The binder covers a largely hydrophobic surface of a Clostridia 1-acyl-sn-glycerol-3-phosphate acyltransferase. This surface runs along a helix near the target's N terminus and extends over neighbouring loops and helical segments rich in aromatic side chains.

Target sequence: MFYNLAKFICSILIKVLFRIQVEGLENFPEKGAVIVYSNHKSWWDPVVVGCILKRPIFFMAKKELFEIPVFGFILKRLNAFPVNRGAPDRKAIKKALEVLDEKKVLGIFPEGTRSKDGVLKEPEPGIALLATKVKDVALVPVAIKGEYKFLNHILVRIGKPIRLSLDEKEKLSSIDLSNLSKVIFDEVSKMLA

Starting design, a 63-residue helical minibinder: MLDAAVLVVRAMFPGASEEEIRRYFRELLRRDPEEARMILRLFARIAEIYSPEEMRRIYEELQ

Modelled complex:
Amino acid sequence: MFYNLAKFICSILIKVLFRIQVEGLENFPEKGAVIVYSNHKSWWDPVVVGCILKRPIFFMAKKELFEIPVFGFILKRLNAFPVNRGAPDRKAIKKALEVLDEKKVLGIFPEGTRSKDGVLKEPEPGIALLATKVKDVALVPVAIKGEYKFLNHILVRIGKPIRLSLDEKEKLSSIDLSNLSKVIFDEVSKMLA
Amino acid sequence: MLDAAVLVVRAMFPGASEEEIRRYFRELLRRDPEEARMILRLFARIAEIYSPEEMRRIYEELQ
């Protein structure tokens, strides 16, 4: 209920403040568990991605944002949930798995933090962990190009869904998960070119 | 109402000029009046609650 109203208002806001062009919207799955993932350059990123896609998106947001009075409460109402940066967070992983088990959309920024200089950071292994633990999940890369300045052009490219063909009983080492995360995130790098 | 838009937009985007902001929102009011009024009312509410300094601090913290 509150989500749809917030999305409507935010959709108008970003339309007014920026010039948003979307490519590949037809690629986004209408049903099923989805991990949508992108590069991260601004707090606007989850707002833009959430507004352009039809399905509600559960975003991971850094824990510190939830400590801001009133703002933290609003984030929870917008399907955001807290995650600790840089270390495994069992609660965040459990919530992420619950979202995917319910055949919903999970939003991830694999870099873990926003890029200040526009240079992509190496991805954290969490996206690979989630992708291998949930059967039948579609991985959808999204590239966000442009700077968030008044009336500036922002290009959002939505790539084709990717599905991993891994043995569901196989457990990957932390090194394997890091390598797989790099392969998965490389799709965003290709779309930024 | 346009005064509030100038305050809020400049807090988010310091490089935007007052004249650019006023011209844009006047044009938006002609072209898409319902959308324009919705956003201008939102900016007016924000400007009633927060000073320009407070708005800049909040947006810097979000960065």

The target's helix presents F8, I9, I12, L13, K15, V16 and L17. Nearby lie its Y148 to L151 loop and a patch formed by W43, W44, I68, P69, F71 and R114.

All structures and binding changes described here come from computation, with no laboratory measurement behind them. Each variant is built on the best design so far, called the parent, and its mutations are kept only if it improves on that parent.

## Variant 1: L42->P

Binder L42, in helix 3, just grazes target I9. With L42->P under evaluation, the result is predicted to be a far looser binder than the parent. No reliable bound arrangement emerges. Proline lacks the backbone NH that a helix uses for hydrogen bonding, so it probably disrupts helix 3.

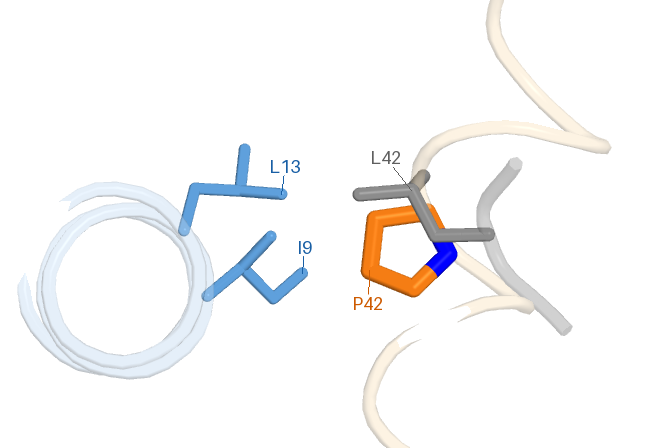
L42->P beside target I9 and L13, with the old side chain gray, the new one orange and target residues blue. Throughout, dashed lines are the polar contacts of just the one model drawn; the text follows the consensus of the predictions, so the two can differ.

## Variant 2: A16->V + Y24->W + L62->V

Binder A16 touches target F150. Binder Y24 rests against target V16, F150 and L151 and hydrogen bonds to the V16 backbone, while binder L62 meets target W43 and F71. Once these mutations are introduced, the modelled interaction weakens.

The tryptophan keeps the hydrogen bond but trades packing against target V16 for R19, and binder F13 loses target L17 and Y148. Both valines retain the old contacts, with binder V62 adding target L65. The larger ring may unsettle its neighbours, though its effect is not isolated.

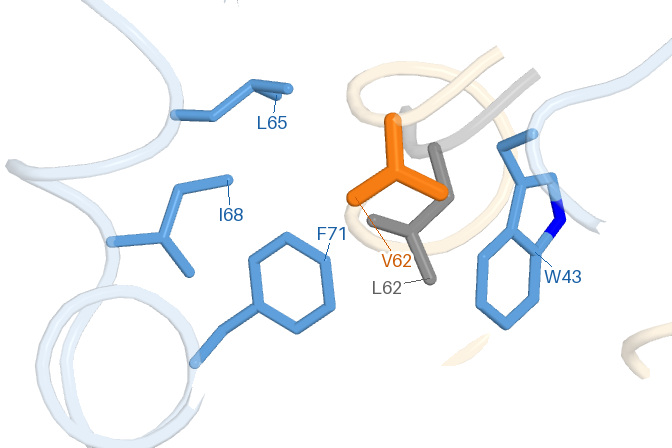
L62->V among target W43, L65, I68 and F71.

## Variant 3: D32->R + E61->R + L62->V

Binder D32 and E61 have no stable target contacts. Binder L62 meets target W43 and F71, and its backbone hydrogen bonds to target R114. The predicted affinity comes out ahead of the parent's, and all three mutations are carried forward.

Binder R32 lies against target K15 despite their like charges, and binder R61 brushes target I68 and R114. The valine exchanges target F71 for L65. These contacts do not clearly explain the gain.

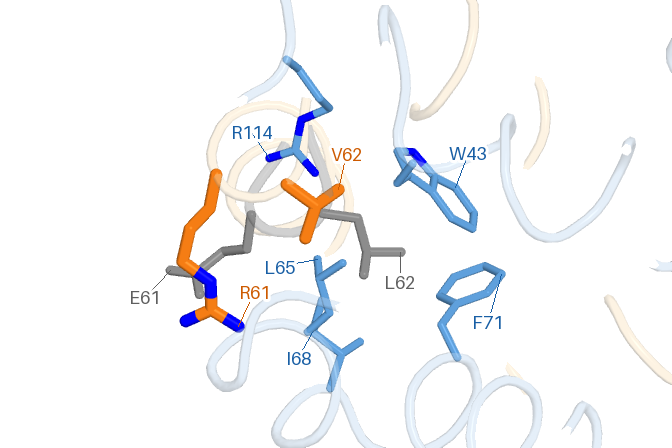
L62->V and E61->R near target W43, L65, I68, F71 and R114.

## Variant 4: F13->I

Binder F13, in a loop, nestles among target L17, F18, Y148, K149 and F150. F13->I yields what is expected to be a much looser binder. Isoleucine no longer reaches target Y148, and binder Y24 loses its hydrogen bond. A broad aromatic ring probably fills this site in a way that a shorter, branched side chain cannot.

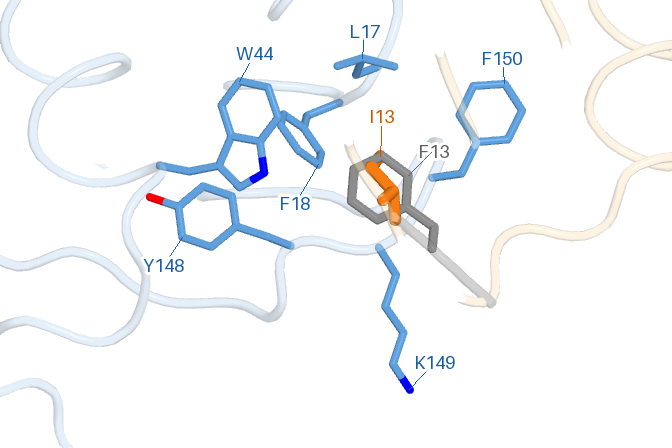
F13->I among target L17, F18, W44 and Y148 to F150.

## Variant 5: L28->M + E35->W + I39->G

Binder L28 touches target V16, binder E35 meets target I12 and forms a salt bridge with K15, and binder I39 covers target I12, L13 and V16. With these mutations in place, the computed interaction weakens sharply.

The tryptophan lies against target I12 and K15, but methionine finds no lasting contact and glycine only skims the surface. Glycine plausibly leaves a hydrophobic gap and loosens helix 3, although any of the three changes could contribute.

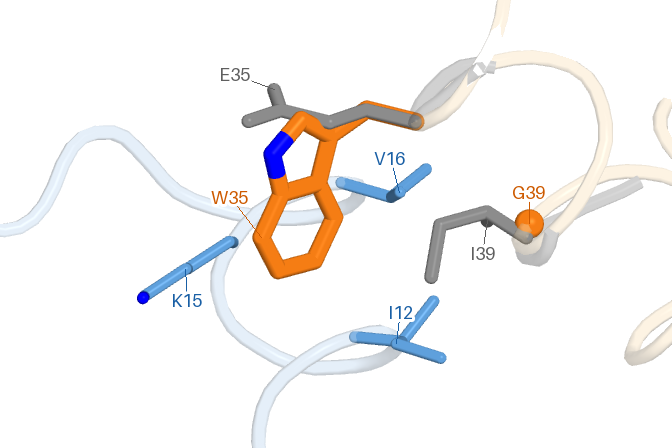
E35->W and I39->G near target I12, K15 and V16, with the parent overlaid on the new pose.

## Variant 6: F13->R + Y50->P + R61->E

Binder F13 occupies the site around target F18 and F150, binder Y50 touches target P69, and binder R61 brushes target I68 and R114. Predicted affinity falls far behind the parent's. The binder cannot be placed with confidence. Putting a charge in a hydrophobic site is a likely cost, but the proline and the charge reversal may also matter.

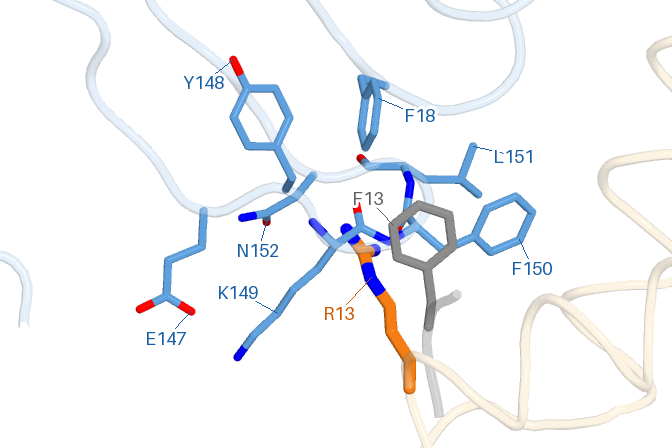
F13->R, overlaid on the parent's pose, near target F18 and E147 to N152.

## Variant 7: Y24->G + R32->S + V62->L

Binder Y24 spans target V16, F150 and L151, binder R32 adjoins target K15, and binder V62 meets target W43 and L65. The resulting design is modelled as a far looser binder.

Neither glycine nor serine holds a contact, and the salt bridge from binder E35 disappears. Leucine simply restores its starting contacts. Losing the tyrosine's ring and hydrogen bond seems the likeliest cause, though the mutations are not separated.

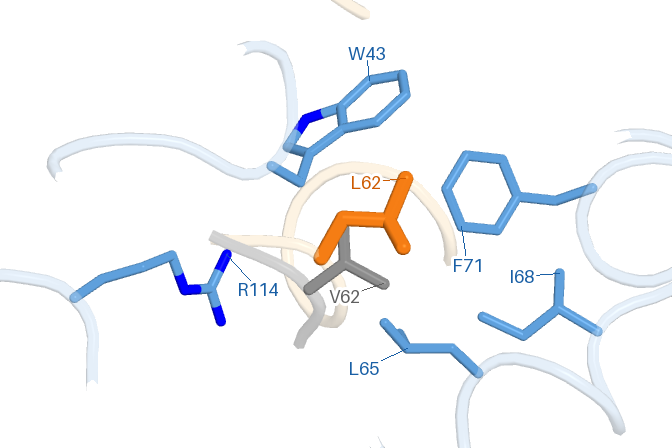
V62->L among target W43, L65, I68, F71 and R114.

## Variant 8: V62->I

Binder V62, in helix 4, contacts target W43 and L65. Once V62->I is introduced, the predicted interaction persists essentially unaltered, so valine stays. Isoleucine adds target F71 and keeps the backbone hydrogen bond to target R114. This position appears to tolerate a little extra bulk without rewarding it.

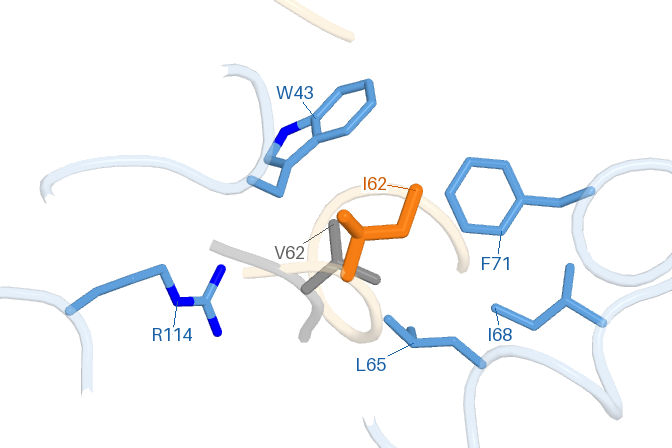
V62->I among target W43, L65, I68, F71 and R114.

## Variant 9: R32->Y + I39->Y

Binder R32 sits by target K15, and binder I39 covers target I12, L13 and V16. Set against the parent, the computed affinity comes out far behind.

Binder Y32 makes no stable contact, and binder Y39 misses target L13. Binder F25, L28 and E35 also lose packing. Tyrosine may be too bulky at position 39, where glycine may be too small, but neither is tested alone.

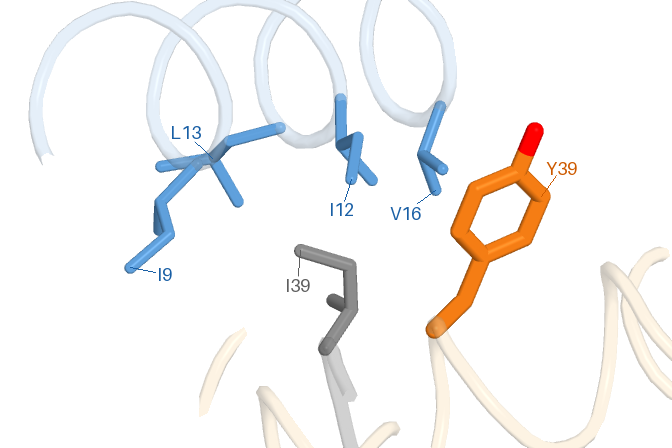
I39->Y against target I9, I12, L13 and V16.

## Variant 10: F13->W + A16->V

Binder F13 contacts target L17, F18 and Y148 to F150, while binder A16 touches target F150. This pair gives a binder predicted to be tighter, which becomes the parent.

Tryptophan keeps the phenylalanine's partners and adds a hydrogen bond to the target Y148 backbone. Valine stays against target F150, while binder E20 and I21 lose it. A larger ring with an NH donor plausibly suits this site, although valine may share the credit.

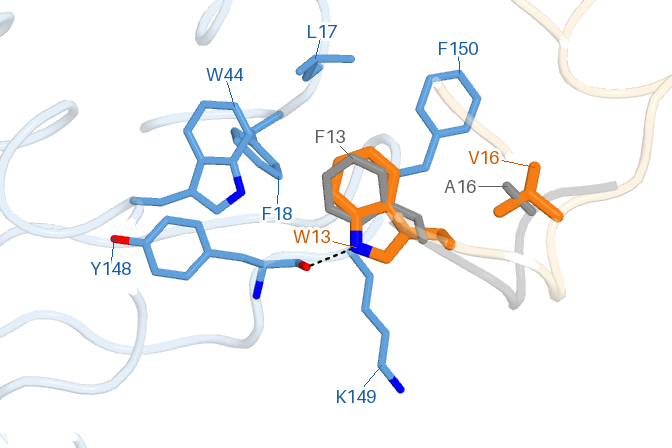
F13->W and A16->V near target L17, F18, W44 and Y148 to F150.

## Variant 11: F25->W + Q63->Y

Binder F25, in helix 2, touches target V16 and F150, and the binder's terminal Q63 makes a backbone hydrogen bond to target R114. After both mutations, the modelled interaction weakens. Those contacts survive, and tyrosine adds target S42, so the contacts leave the decline unexplained.

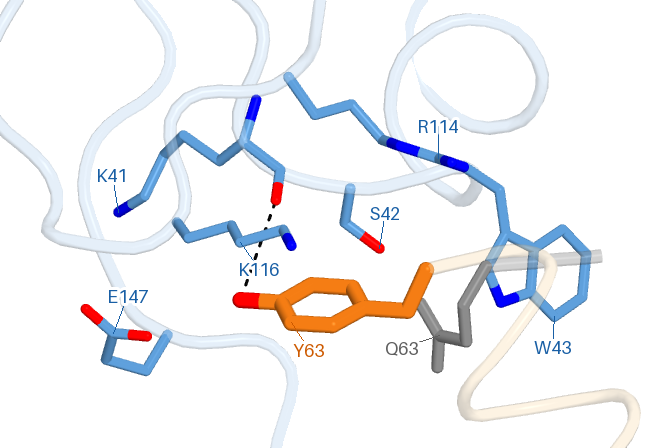
Q63->Y near target K41, S42, W43 and R114.

## Variant 12: E35->P

Binder E35, early in helix 3, touches target I12 and pairs with the charge of target K15. The predicted affinity of E35->P comes out ahead, making it the parent.

Proline only grazes target I12, and the salt bridge is gone. However, binder R32 no longer holds its charge near target K15. Binder Y50 gains target P69 and V70, and binder I58 gains target P69, though binder Y59 loses target W43. Proline is often tolerated near a helix's start, and here it may favor a better seating of the whole binder.

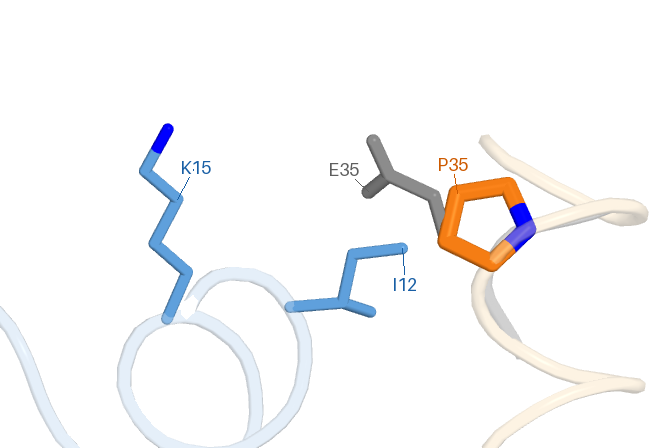
E35->P beside target I12 and K15.

## Variant 13: R61->N

In this parent, binder R61 leans against target I68. R61->N produces a binder expected to be looser. Asparagine merely brushes target R114, binder I58 loses target P69 and F71, and binder Y59 shifts from target F71 to W43. Arginine's long side chain probably helps seat helix 4 on this hydrophobic patch.

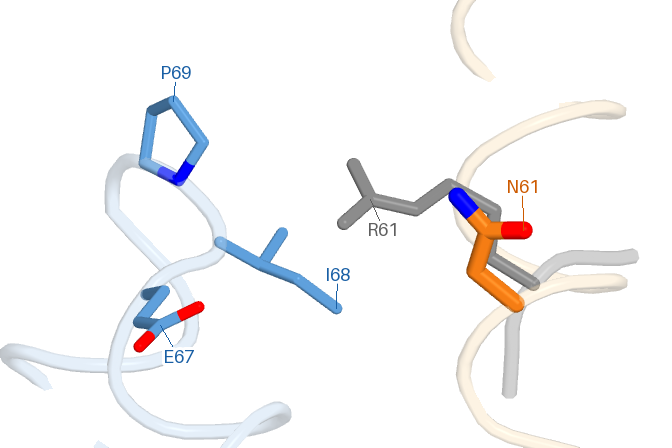
R61->N near target E67, I68 and P69.

## Variant 14: F25->Y

Binder F25 lies against target V16 and F150. Once F25->Y is introduced, the computed interaction weakens greatly. The new tyrosine hydrogen bonds to the target V16 backbone, while binder Y24 loses its own bond there. The added hydroxyl seems to compete with its neighbour and bring polarity into a hydrophobic contact.

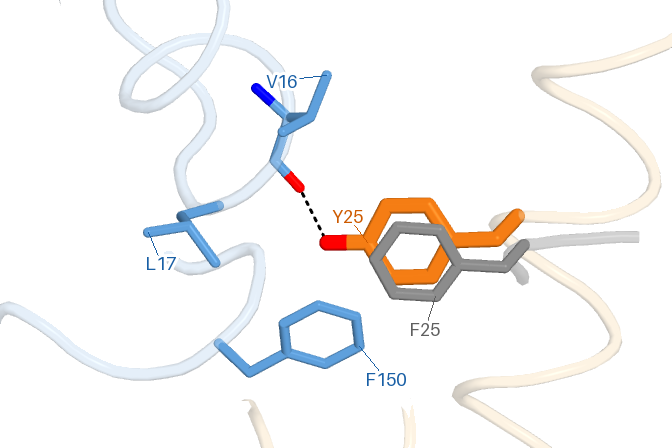
F25->Y beside target V16, L17 and F150.

## Variant 15: Y50->F + I58->E

Binder Y50 touches target P69 and V70, and binder I58 touches target P69 and F71. Predicted affinity comes out behind the parent's. Phenylalanine keeps only target P69, glutamate has no lasting contact, and binder Y59 loses target F71 and its hydrogen bond to target W44. A charge probably suits this patch poorly, though the missing hydroxyl could also contribute.

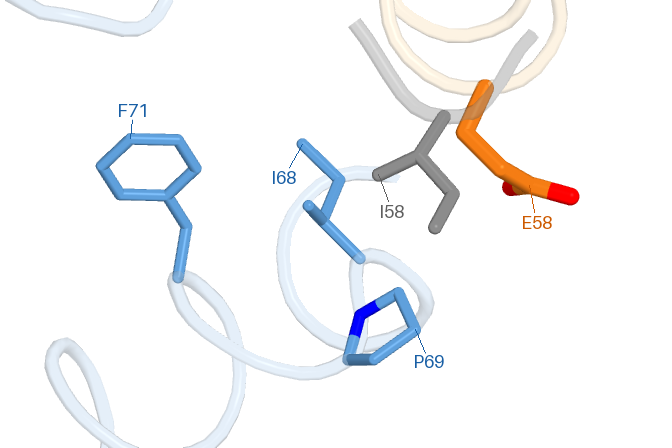
I58->E near target I68, P69 and F71.

## The final design

The best design is variant 12, which carries F13->W + A16->V + D32->R + E35->P + E61->R + L62->V. It is predicted to bind far better than the starting design, with a confidently modelled interface.

Final sequence: MLDAAVLVVRAMWPGVSEEEIRRYFRELLRRRPEPARMILRLFARIAEIYSPEEMRRIYERVQ

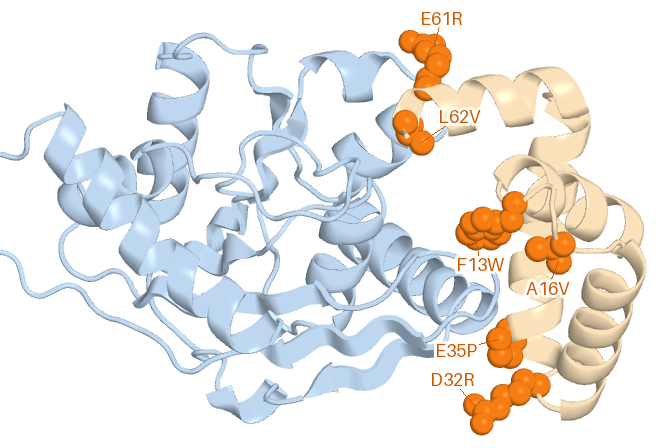
The final complex, with the target pale blue, the binder pale orange and side chains that differ from the start as orange spheres.

## What this target wants

The predictions favor a large aromatic at binder position 13, particularly tryptophan alongside valine at 16, to engage target L17, F18 and Y148 to F150. Binder Y24 and F25 bridge target V16 and F150, with a hydroxyl favored only at 24. Against the target's helix, the favored design keeps the hydrophobic binder residues L28, M38, I39 and F43, and proline at 35 does better than the salt-bridging glutamate.

On the patch around target W43 and I68 to F71, the predictions favor binder Y50, I58 and Y59, a long arginine at 61, and valine or isoleucine at 62.

They disfavor proline at binder position 42, isoleucine at 13, tyrosine at 25 and asparagine at 61. With less certainty, because the mutations come in combinations, they also argue against charge at 13 or 58 and against shrinking or enlarging the side chains at 24 and 39.